# Minibinder variants against a helix-turn-helix transcriptional regulator

The target was a helix-turn-helix transcriptional regulator from *Phascolarctobacterium succinatutens*.

Target sequence (possibly one domain of the protein): SLLDCLISLLLYDRIRARREELNMSQEELAKRLGYKSRSTIAKIESGENDITQSKIVAFAKALGVKPAYLMGWKDAPAPPSLSPSKKKHT

Starting binder: QKSSSSSRGAIKNLKRLIKELISSEDVPERHLAFYQMILDFLDEQESRLDDDDEEDEEAIQRALKAFLRKHLRKNSDGFQELINFLRSKA

Co-folded model of the target and the binder:
Amino acid sequence: SLLDCLISLLLYDRIRARREELNMSQEELAKRLGYKSRSTIAKIESGENDITQSKIVAFAKALGVKPAYLMGWKDAPAPPSLSPSKKKHT
Amino acid sequence: QKSSSSSRGAIKNLKRLIKELISSEDVPERHLAFYQMILDFLDEQESRLDDDDEEDEEAIQRALKAFLRKHLRKNSDGFQELINFLRSKA
């Protein structure tokens, strides 16, 4: 629906804004999510590509936030100082 | 419950909600300009669907995404408040 479309655009803007807040490159975010190319992130952030609900959770983990924050729910502000590097366990 | 059974109905519902938000108190002038821009875009889309054409909602969503993508970075706060409002009405 059009409402879902608008909510998706908020999601993409929040992904970009949080990534920039963490000083994380699009390439680094792509690596954390298992994408081959930073252009995938660029297209998602611009709204050219959509992401699924399951991918929202993955983005939230990579960005150190709750999925509700990316969905634009005001009750879930970004945690302070959560470095994206702390989410790797390999 | 999302009751959009046609693209025309979905546009009308979204326009109604945005107009309601514009009428609420404490809406910054910058947000008003952004919301009016969205309303103007939706009016254009609605006029293109005037014959109860179940024209591809996907095409309208694509046009809306392209339109908003160009304006979201400068208007992220206003867009957040729009989404907050829309969710409170759903």
């Amino acid at each position: 629906s059009l409402l879902d479309c608008l909510i998706s655009l908020l999601l993409y803007d929040r992904i970009r804004a949080r990534r920039e807040e963490l000083n994380m490159s699009q390439e680094e975010l792509a690596k954390r999510l298992g994408y081959k190319s930073r252009s995938t992130i660029a297209k998602i952030e611009s709204g050219e590509n959509d992401i699924t609900q399951s991918k929202i959770v993955a983005f939230a983990k990579a960005l150190g936030v709750k999925p509700a924050y990316l969905m634009g729910w005001k009750d879930a502000p970004a945690p302070p100082s959560l470095s994206p590097s702390k989410k790797k366990h390999t | 419950q999302k009751s959009s059974s046609s693209s025309r109905g979905a546009i009308k519902n979204l326009k109604r909600l945005i107009k309601e938000l514009i009428s609420s108190e404490d809406v910054p002038e910058r947000h008003l300009a952004f919301y009016q821009m969205i309303l103007d875009f939706l009016d254009e889309q609605e006029s293109r669907l005037d014959d109860d054409d179940e024209e591809d909602e996907e095409a309208i969503q694509r046009a809306l995404k392209a339109f908003l993508r160009k304006h979201l970075r400068k208007n992220s706060d206003g867009f957040q408040e729009l989404i907050n409002f829309l969710r409170s009405k759903a």

All structures and outcomes described here were predicted by a structural model, so they are plausible but have not been measured.

## L64A and R73H

In the starting binder, helix 3 residue L64 touched target L6, while R73 formed a salt bridge with target E20 and lay against the like-charged R16. The variant ranked far lower than the start and could not be placed reliably on the target. Alanine may have left a gap among the hydrophobic side chains, though neither change was tested alone.

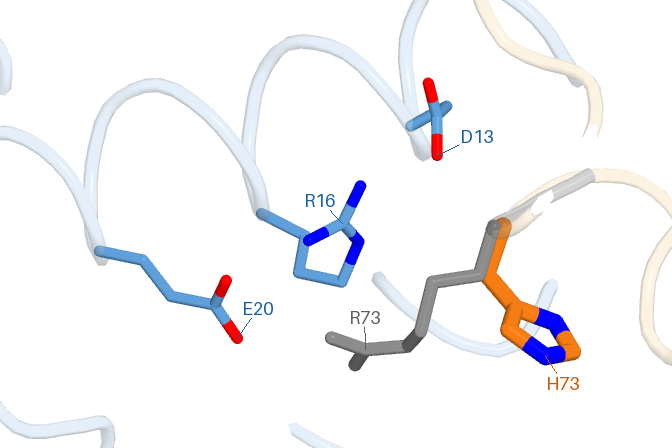
R73H laid onto the earlier pose near target D13, R16 and E20, with the old side chain gray, the new one orange and the target's residues blue. These views use one predicted model apiece and draw its polar contacts as dashes; some don't hold up in repeat predictions, and the text doesn't count them.

## R73Y, Q80K, E81Q and R87L

Binder R73 and E81 formed salt bridges with target E20 and K74. Q80 hydrogen-bonded to target R14 and G72, and R87 to the backbone of target M71 and G72. Replacing all four gave a lower rank and an uncertain pose. Several polar links were probably lost together, and lysine may have been repelled by target R14.

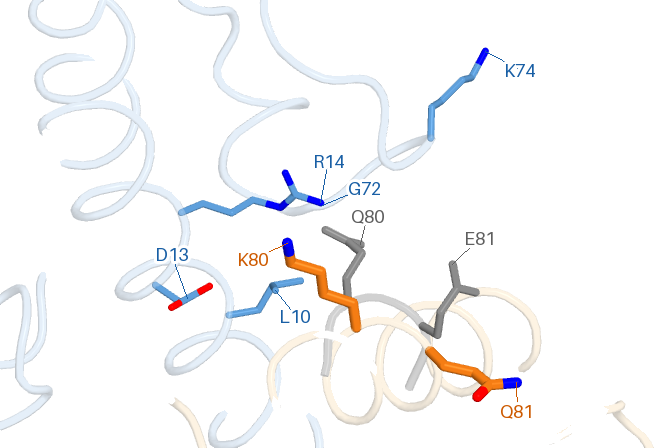
Q80K and E81Q near target R14, G72 and K74.

## Q61I, R73M, I83M and R87W

Binder Q61 and R87 hydrogen-bonded to the target backbone, R73 paired with target E20, and I83 sat against target L6, I7 and L10. This variant also ranked lower than the start. No dependable pose emerged, but the hydrophobic replacements were unlikely to reproduce those polar contacts.

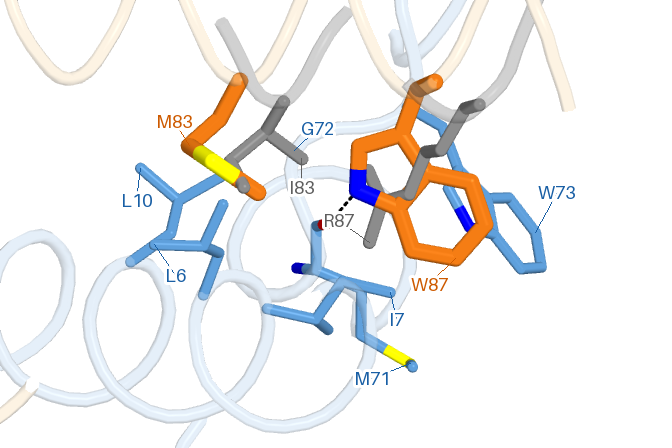
R87W and I83M among target I7, L10, M71, G72 and W73.

## R73T and I83F

These changes replaced the binder's partner for target E20 and its isoleucine against target L6, I7 and L10. The pair ranked lower, with no clear placement on the target. A rigid phenyl ring may have fitted poorly in the space that isoleucine filled.

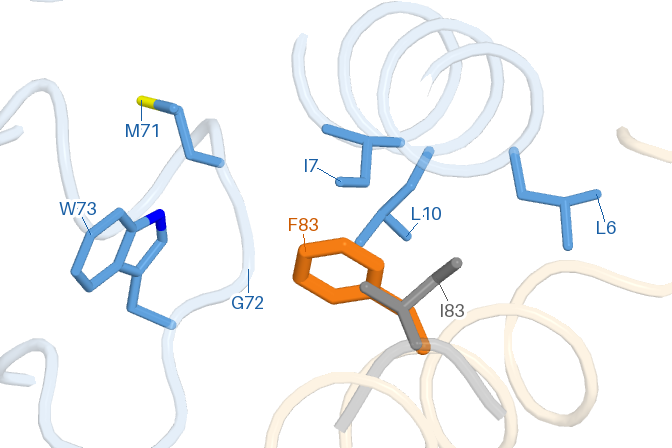
I83F beside target L6, I7 and L10.

## D53E and K89Q

Neither D53, in a binder loop, nor K89, in helix 4, made lasting contact with the target. The rank was essentially unchanged, and the start remained the best design so far. The new residues also stayed off the interface, which probably explains the result, although binder Q80 no longer rested against target G72.

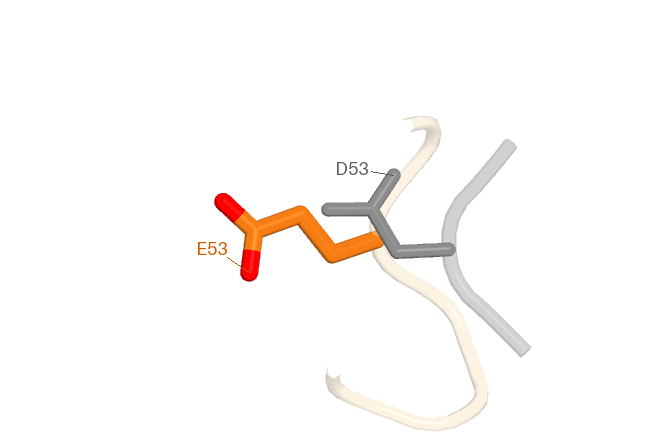
D53E, with the old binder laid onto the new pose and no target residue near enough to draw.

## L64M and R73S

Binder L64 contacted target L6, and R73 lay by target R16 and E20. The variant ranked level with the start and was not kept. Methionine reached target L2 as well as L6, while serine lost the salt bridge and only grazed target D13 and R16. Either that bridge was dispensable or methionine made up for it.

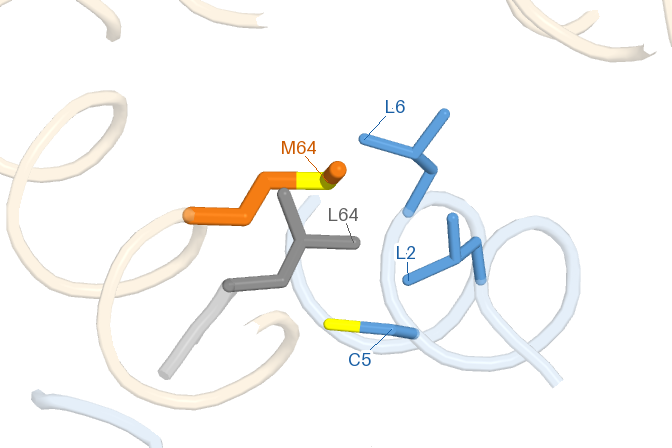
L64M next to target L2, C5 and L6.

## L14F, E57D, K65Y and L68E

Binder L14 touched target L2 and L6, and E57 hydrogen-bonded to the L2 backbone. K65 and L68 both covered target L9, with K65 also pairing with target D50. The result ranked far lower, and its pose was unresolved. One likely cost was a charged glutamate facing the target's hydrophobic L9, where it would shed water without gaining a partner.

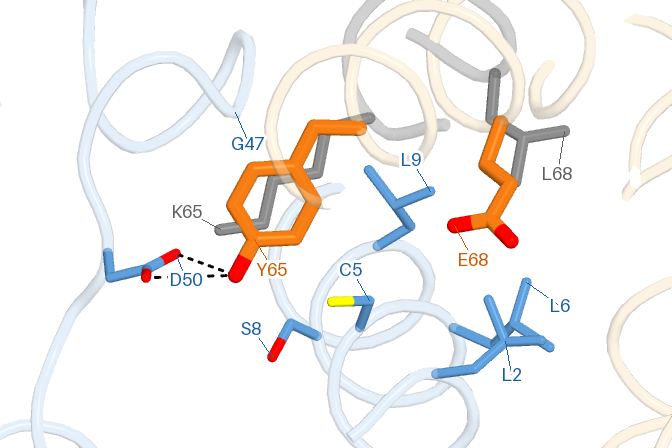
K65Y and L68E near target C5, L9 and D50.

## L14Y, L86E and R87G

Binder L14 and L86 lay against target leucines 2, 3 and 6, while R87 held the backbone of target M71 and G72. Ranking far lower, this variant had no trustworthy pose. Glutamate probably suited target L3 poorly, and glycine both removed the arginine side chain and may have loosened helix 4.

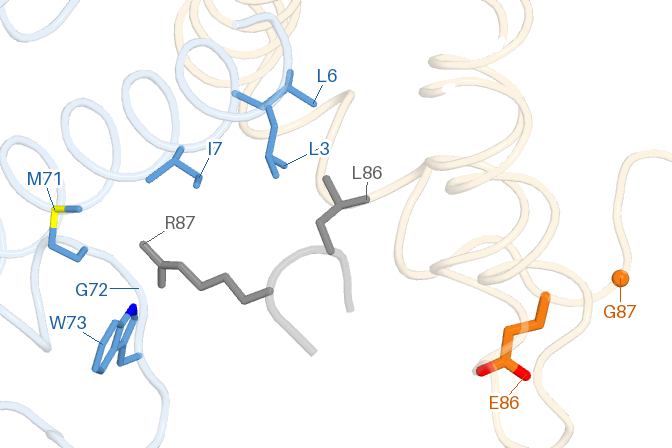
R87G and L86E laid onto the earlier pose, near target L3, I7, M71, G72 and W73.

## Q61H, K65M and R73H

Binder Q61 hydrogen-bonded to the backbone of target S1, and K65 and R73 paired with target D50 and E20. The variant ranked about the same as the start, which was retained. H61 touched target C5, M65 spread over target C5, L6 and L9, and H73 hydrogen-bonded to target R16. These contacts may have offset the lost salt bridges and the withdrawal of binder L14 and L64 from target L6.

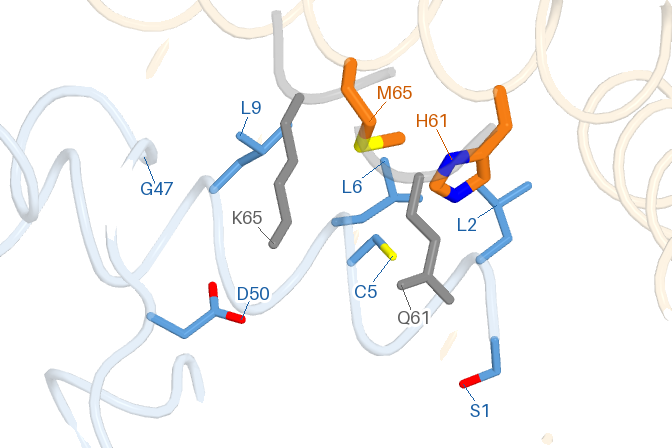
K65M and Q61H beside target S1, C5, L6, L9 and D50.

## L64P, K65R, R73M and N84R

Binder L64 met target L6, K65 and R73 made their salt bridges, and N84 only brushed target G72 and K74. These changes ranked far lower and left the binding geometry uncertain. Proline, which cannot donate a backbone hydrogen bond, plausibly distorted helix 3.

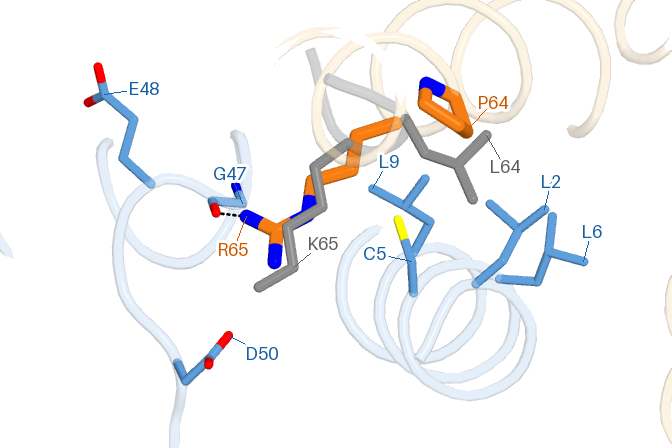
K65R and L64P near target C5, L6, L9 and D50.

## F67K and F79L

Binder F67, in helix 3, had no stable target contact, whereas F79, in helix 4, lay against target L6, L9 and L10. The variant ranked higher and became the best design so far, carrying both changes forward.

L79 kept those leucine contacts, and K67 stayed off the target. Binder L64 gained contact with target C5 and binder L82 with target L6, while R69 left target S46. The smaller leucine may have let the helices settle more closely, though a contribution from F67K could not be excluded.

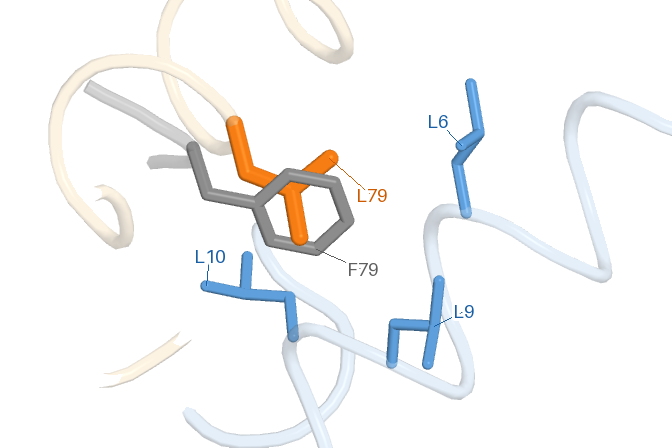
F79L against target L6, L9 and L10.

## I11L, K65S and L79Y

Binder I11 grazed target L2, K65 contacted target C5, L9 and D50, and L79 met target L6, L9 and L10. This combination ranked lower than the best design so far. L11 behaved much like isoleucine, but serine lost the salt bridge and most of lysine's contact. Tyrosine hydrogen-bonded to the backbone of target L6, yet its bulk may explain why the recently gained contacts of binder L64 and L82 disappeared.

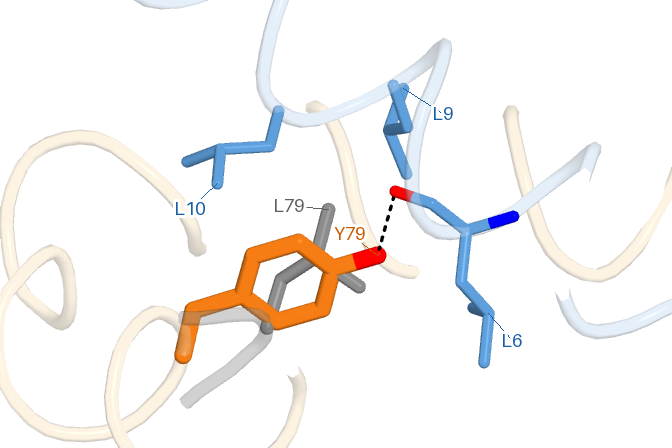
L79Y with target L6, L9 and L10.

## L14D, K65F, Q80S and I83L

Binder L14 touched target L2, K65 paired with target D50, Q80 bonded to target R14 and G72, and I83 met target L6, I7 and L10. The rank came out lower. D14 gained a hydrogen bond to target L2 and F65 spread as far as target Y12, but the D50 bridge went, S80 made little contact, and L83 missed target L6. The losses apparently outweighed the gains.

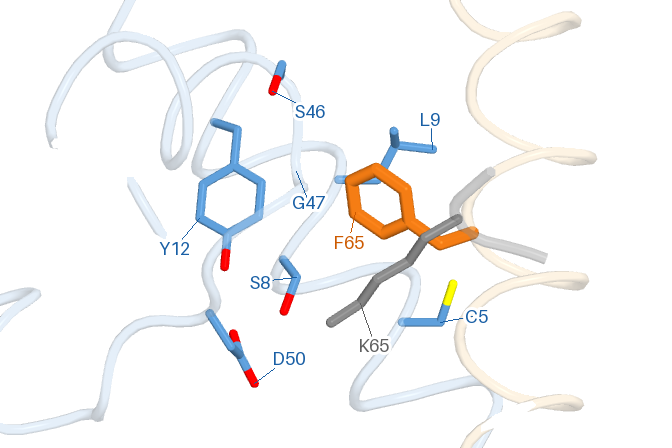
K65F among target C5, S8, L9, Y12, G47 and D50.

## K2P and R30S

Binder K2 and R30, in helices 1 and 2, had no persistent target partners. Changing them left the rank about where it was, and neither change was kept. The replacements did not engage the target either, the likely reason for the tie.

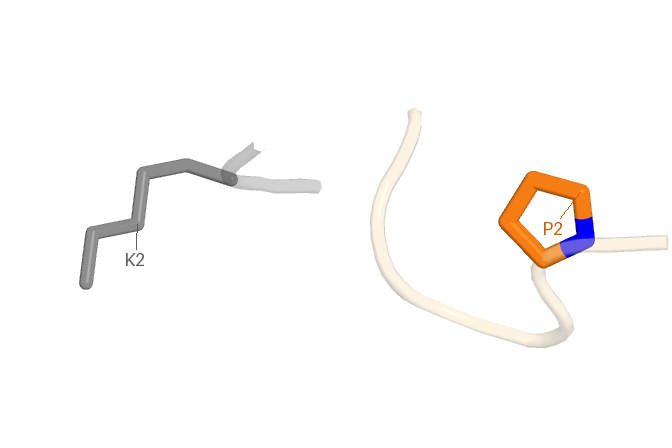
K2P, with the old binder laid onto the new pose and no target residue within drawing range.

## A10W and L79Y

Binder A10 touched target L2, and L79 sat against target L6, L9 and L10. Together the changes ranked lower. Both new residues kept those partners, and tyrosine again bonded to the L6 backbone. However, binder Q61 lost target S1 and C5, and L64 lost C5 too, suggesting that the larger rings displaced helix 3.

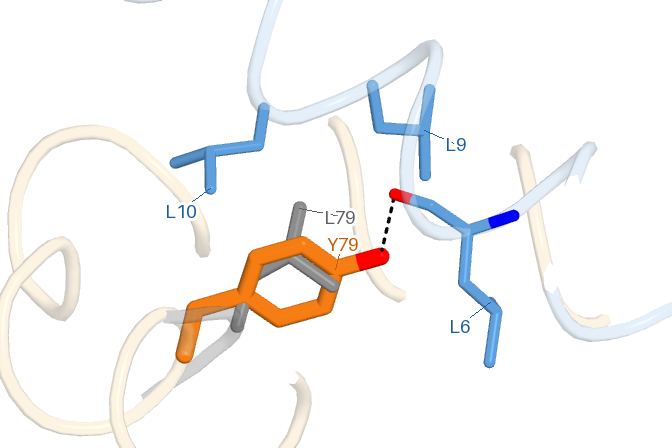
L79Y beside target L6, L9 and L10.

## L72N, L86I and R87L

Binder L72 touched target L9 and D13, L86 touched target L3, and R87 engaged target I7, M71, G72 and W73. The variant ranked lower. N72 hydrogen-bonded to the backbone of target L9 and I86 retained target L3, but L87 lost all of arginine's partners. That loss was a likely cause, since leucine is shorter and its side chain cannot form hydrogen bonds.

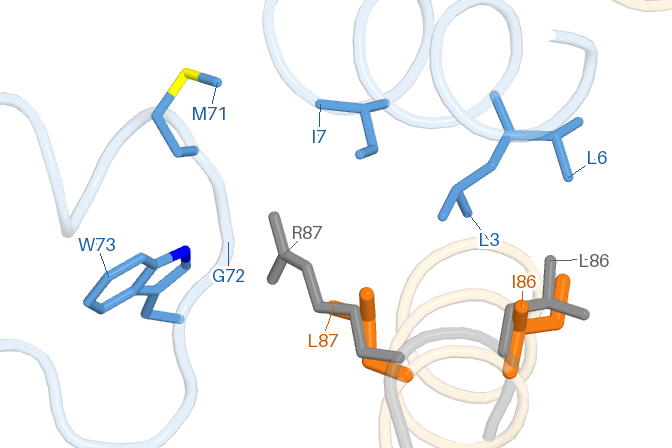
R87L and L86I near target L3, I7, M71, G72 and W73.

## L14M, R69H, Q80V and A90Q

Binder L14 contacted target L2, R69 skimmed target S46 and E48, and A90 had no regular partner. Q80 touched target L10 and hydrogen-bonded to target R14 and G72. This variant ranked far higher, and all four changes entered the best design so far.

V80 gave up those hydrogen bonds and lay against target L10 and K74. Nearby, binder E81 gained a salt bridge with target K74, and N84 bonded to the backbone of target G72 and K74. M14 kept target L2, while H69 and Q90 made little or no contact. The compact valine may have let helix 4 approach the target loop, but its effect was not isolated.

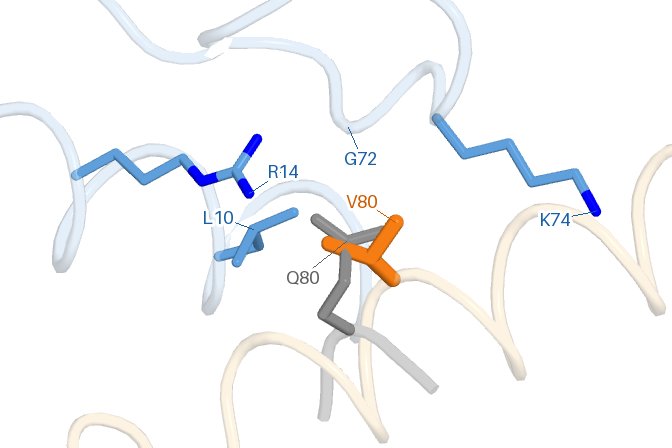
Q80V with target L10, R14, G72 and K74.

## R73Y and L79F

Binder R73 now formed salt bridges with target D13 and E20, and L79 touched target L6 and L10. The pair ranked lower than the best design so far. Tyrosine traded both bridges for a hydrogen bond to target R16. Phenylalanine reached target L9, but binder L82 lost target L6. Lost charge pairing, crowding at position 79, or both could have been responsible.

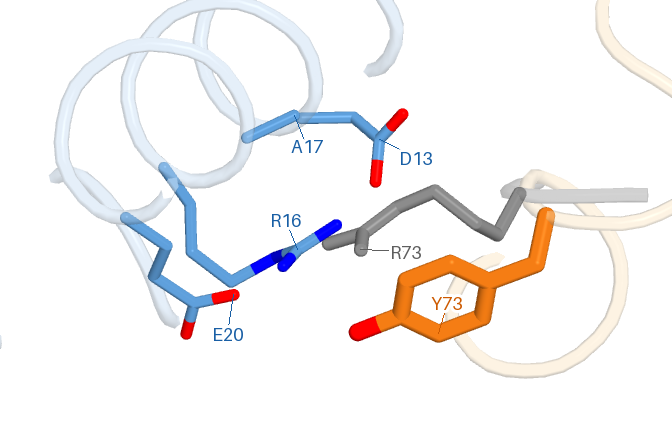
R73Y near target D13, R16, A17 and E20.

## G9A, L72V and F85Y

Binder L72 rested on target L9 and D13, while G9 and F85 made no consistent target contact. The variant ranked higher, and all three changes were kept. Valine had the same partners, and A9 and Y85 stayed off the target, so the contacts did not explain the gain. Alanine may have steadied helix 1, as it favors helices more than glycine does.

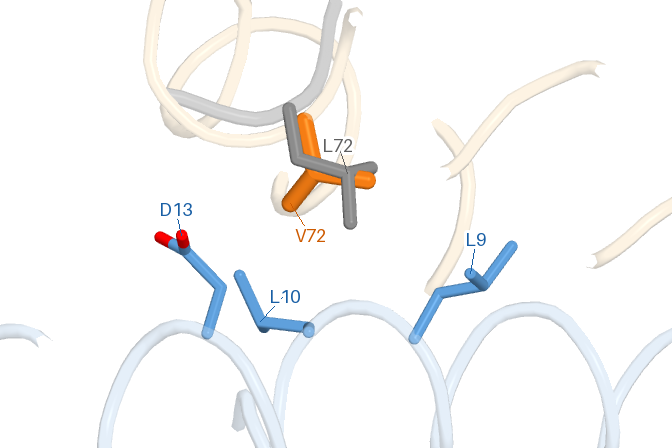
L72V beside target L9, L10 and D13.

## The final design

The overall best design carried G9A, L14M, F67K, R69H, L72V, F79L, Q80V, F85Y and A90Q. It ranked far higher than the start, and its interface was predicted with confidence.

Final binder: QKSSSSSRAAIKNMKRLIKELISSEDVPERHLAFYQMILDFLDEQESRLDDDDEEDEEAIQRALKAKLHKHVRKNSDGLVELINYLRSKQ

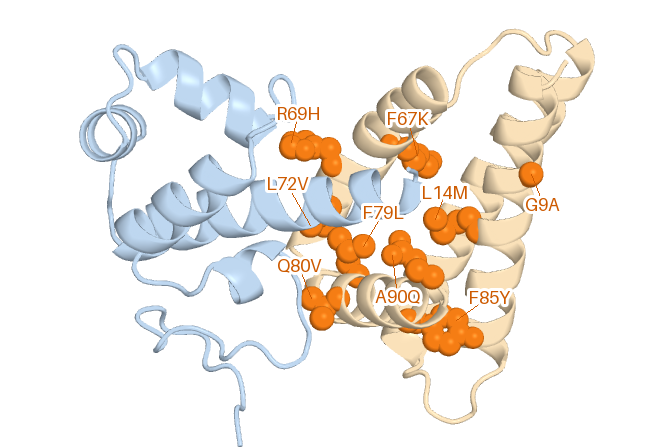
The final complex, with the target pale blue, the binder pale orange and the side chains that differ from the start as orange spheres.

## What the predictions favor for this target

The predictions favor aliphatic side chains over the target's hydrophobic stretch from L2 to L10, supplied by binder M14, L64, L68, V72, L79, V80, L82, I83 and L86. Designs with leucine at 79 outranked those with an aromatic ring there, and every variant that replaced I83 ranked lower.

Around that patch, they favor polar side chains that reach the target's M71 to K74 segment. Binder N84 and R87 bonded to its backbone, and E81 paired with K74, beside a compact valine at 80. Every variant lacking R87 ranked lower. On helix 3, K65 and R73 met the target's acidic D50, D13 and E20, although methionine at 65 and serine or histidine at 73 were tolerated in some combinations.

Because changes always came in groups, single-position lessons remain inferences. With that caution, the predictions argue against acidic residues at binder positions 14, 68 and 86, alanine or proline at 64, aromatic bulk at 79 and 83, and giving up the arginine at 87.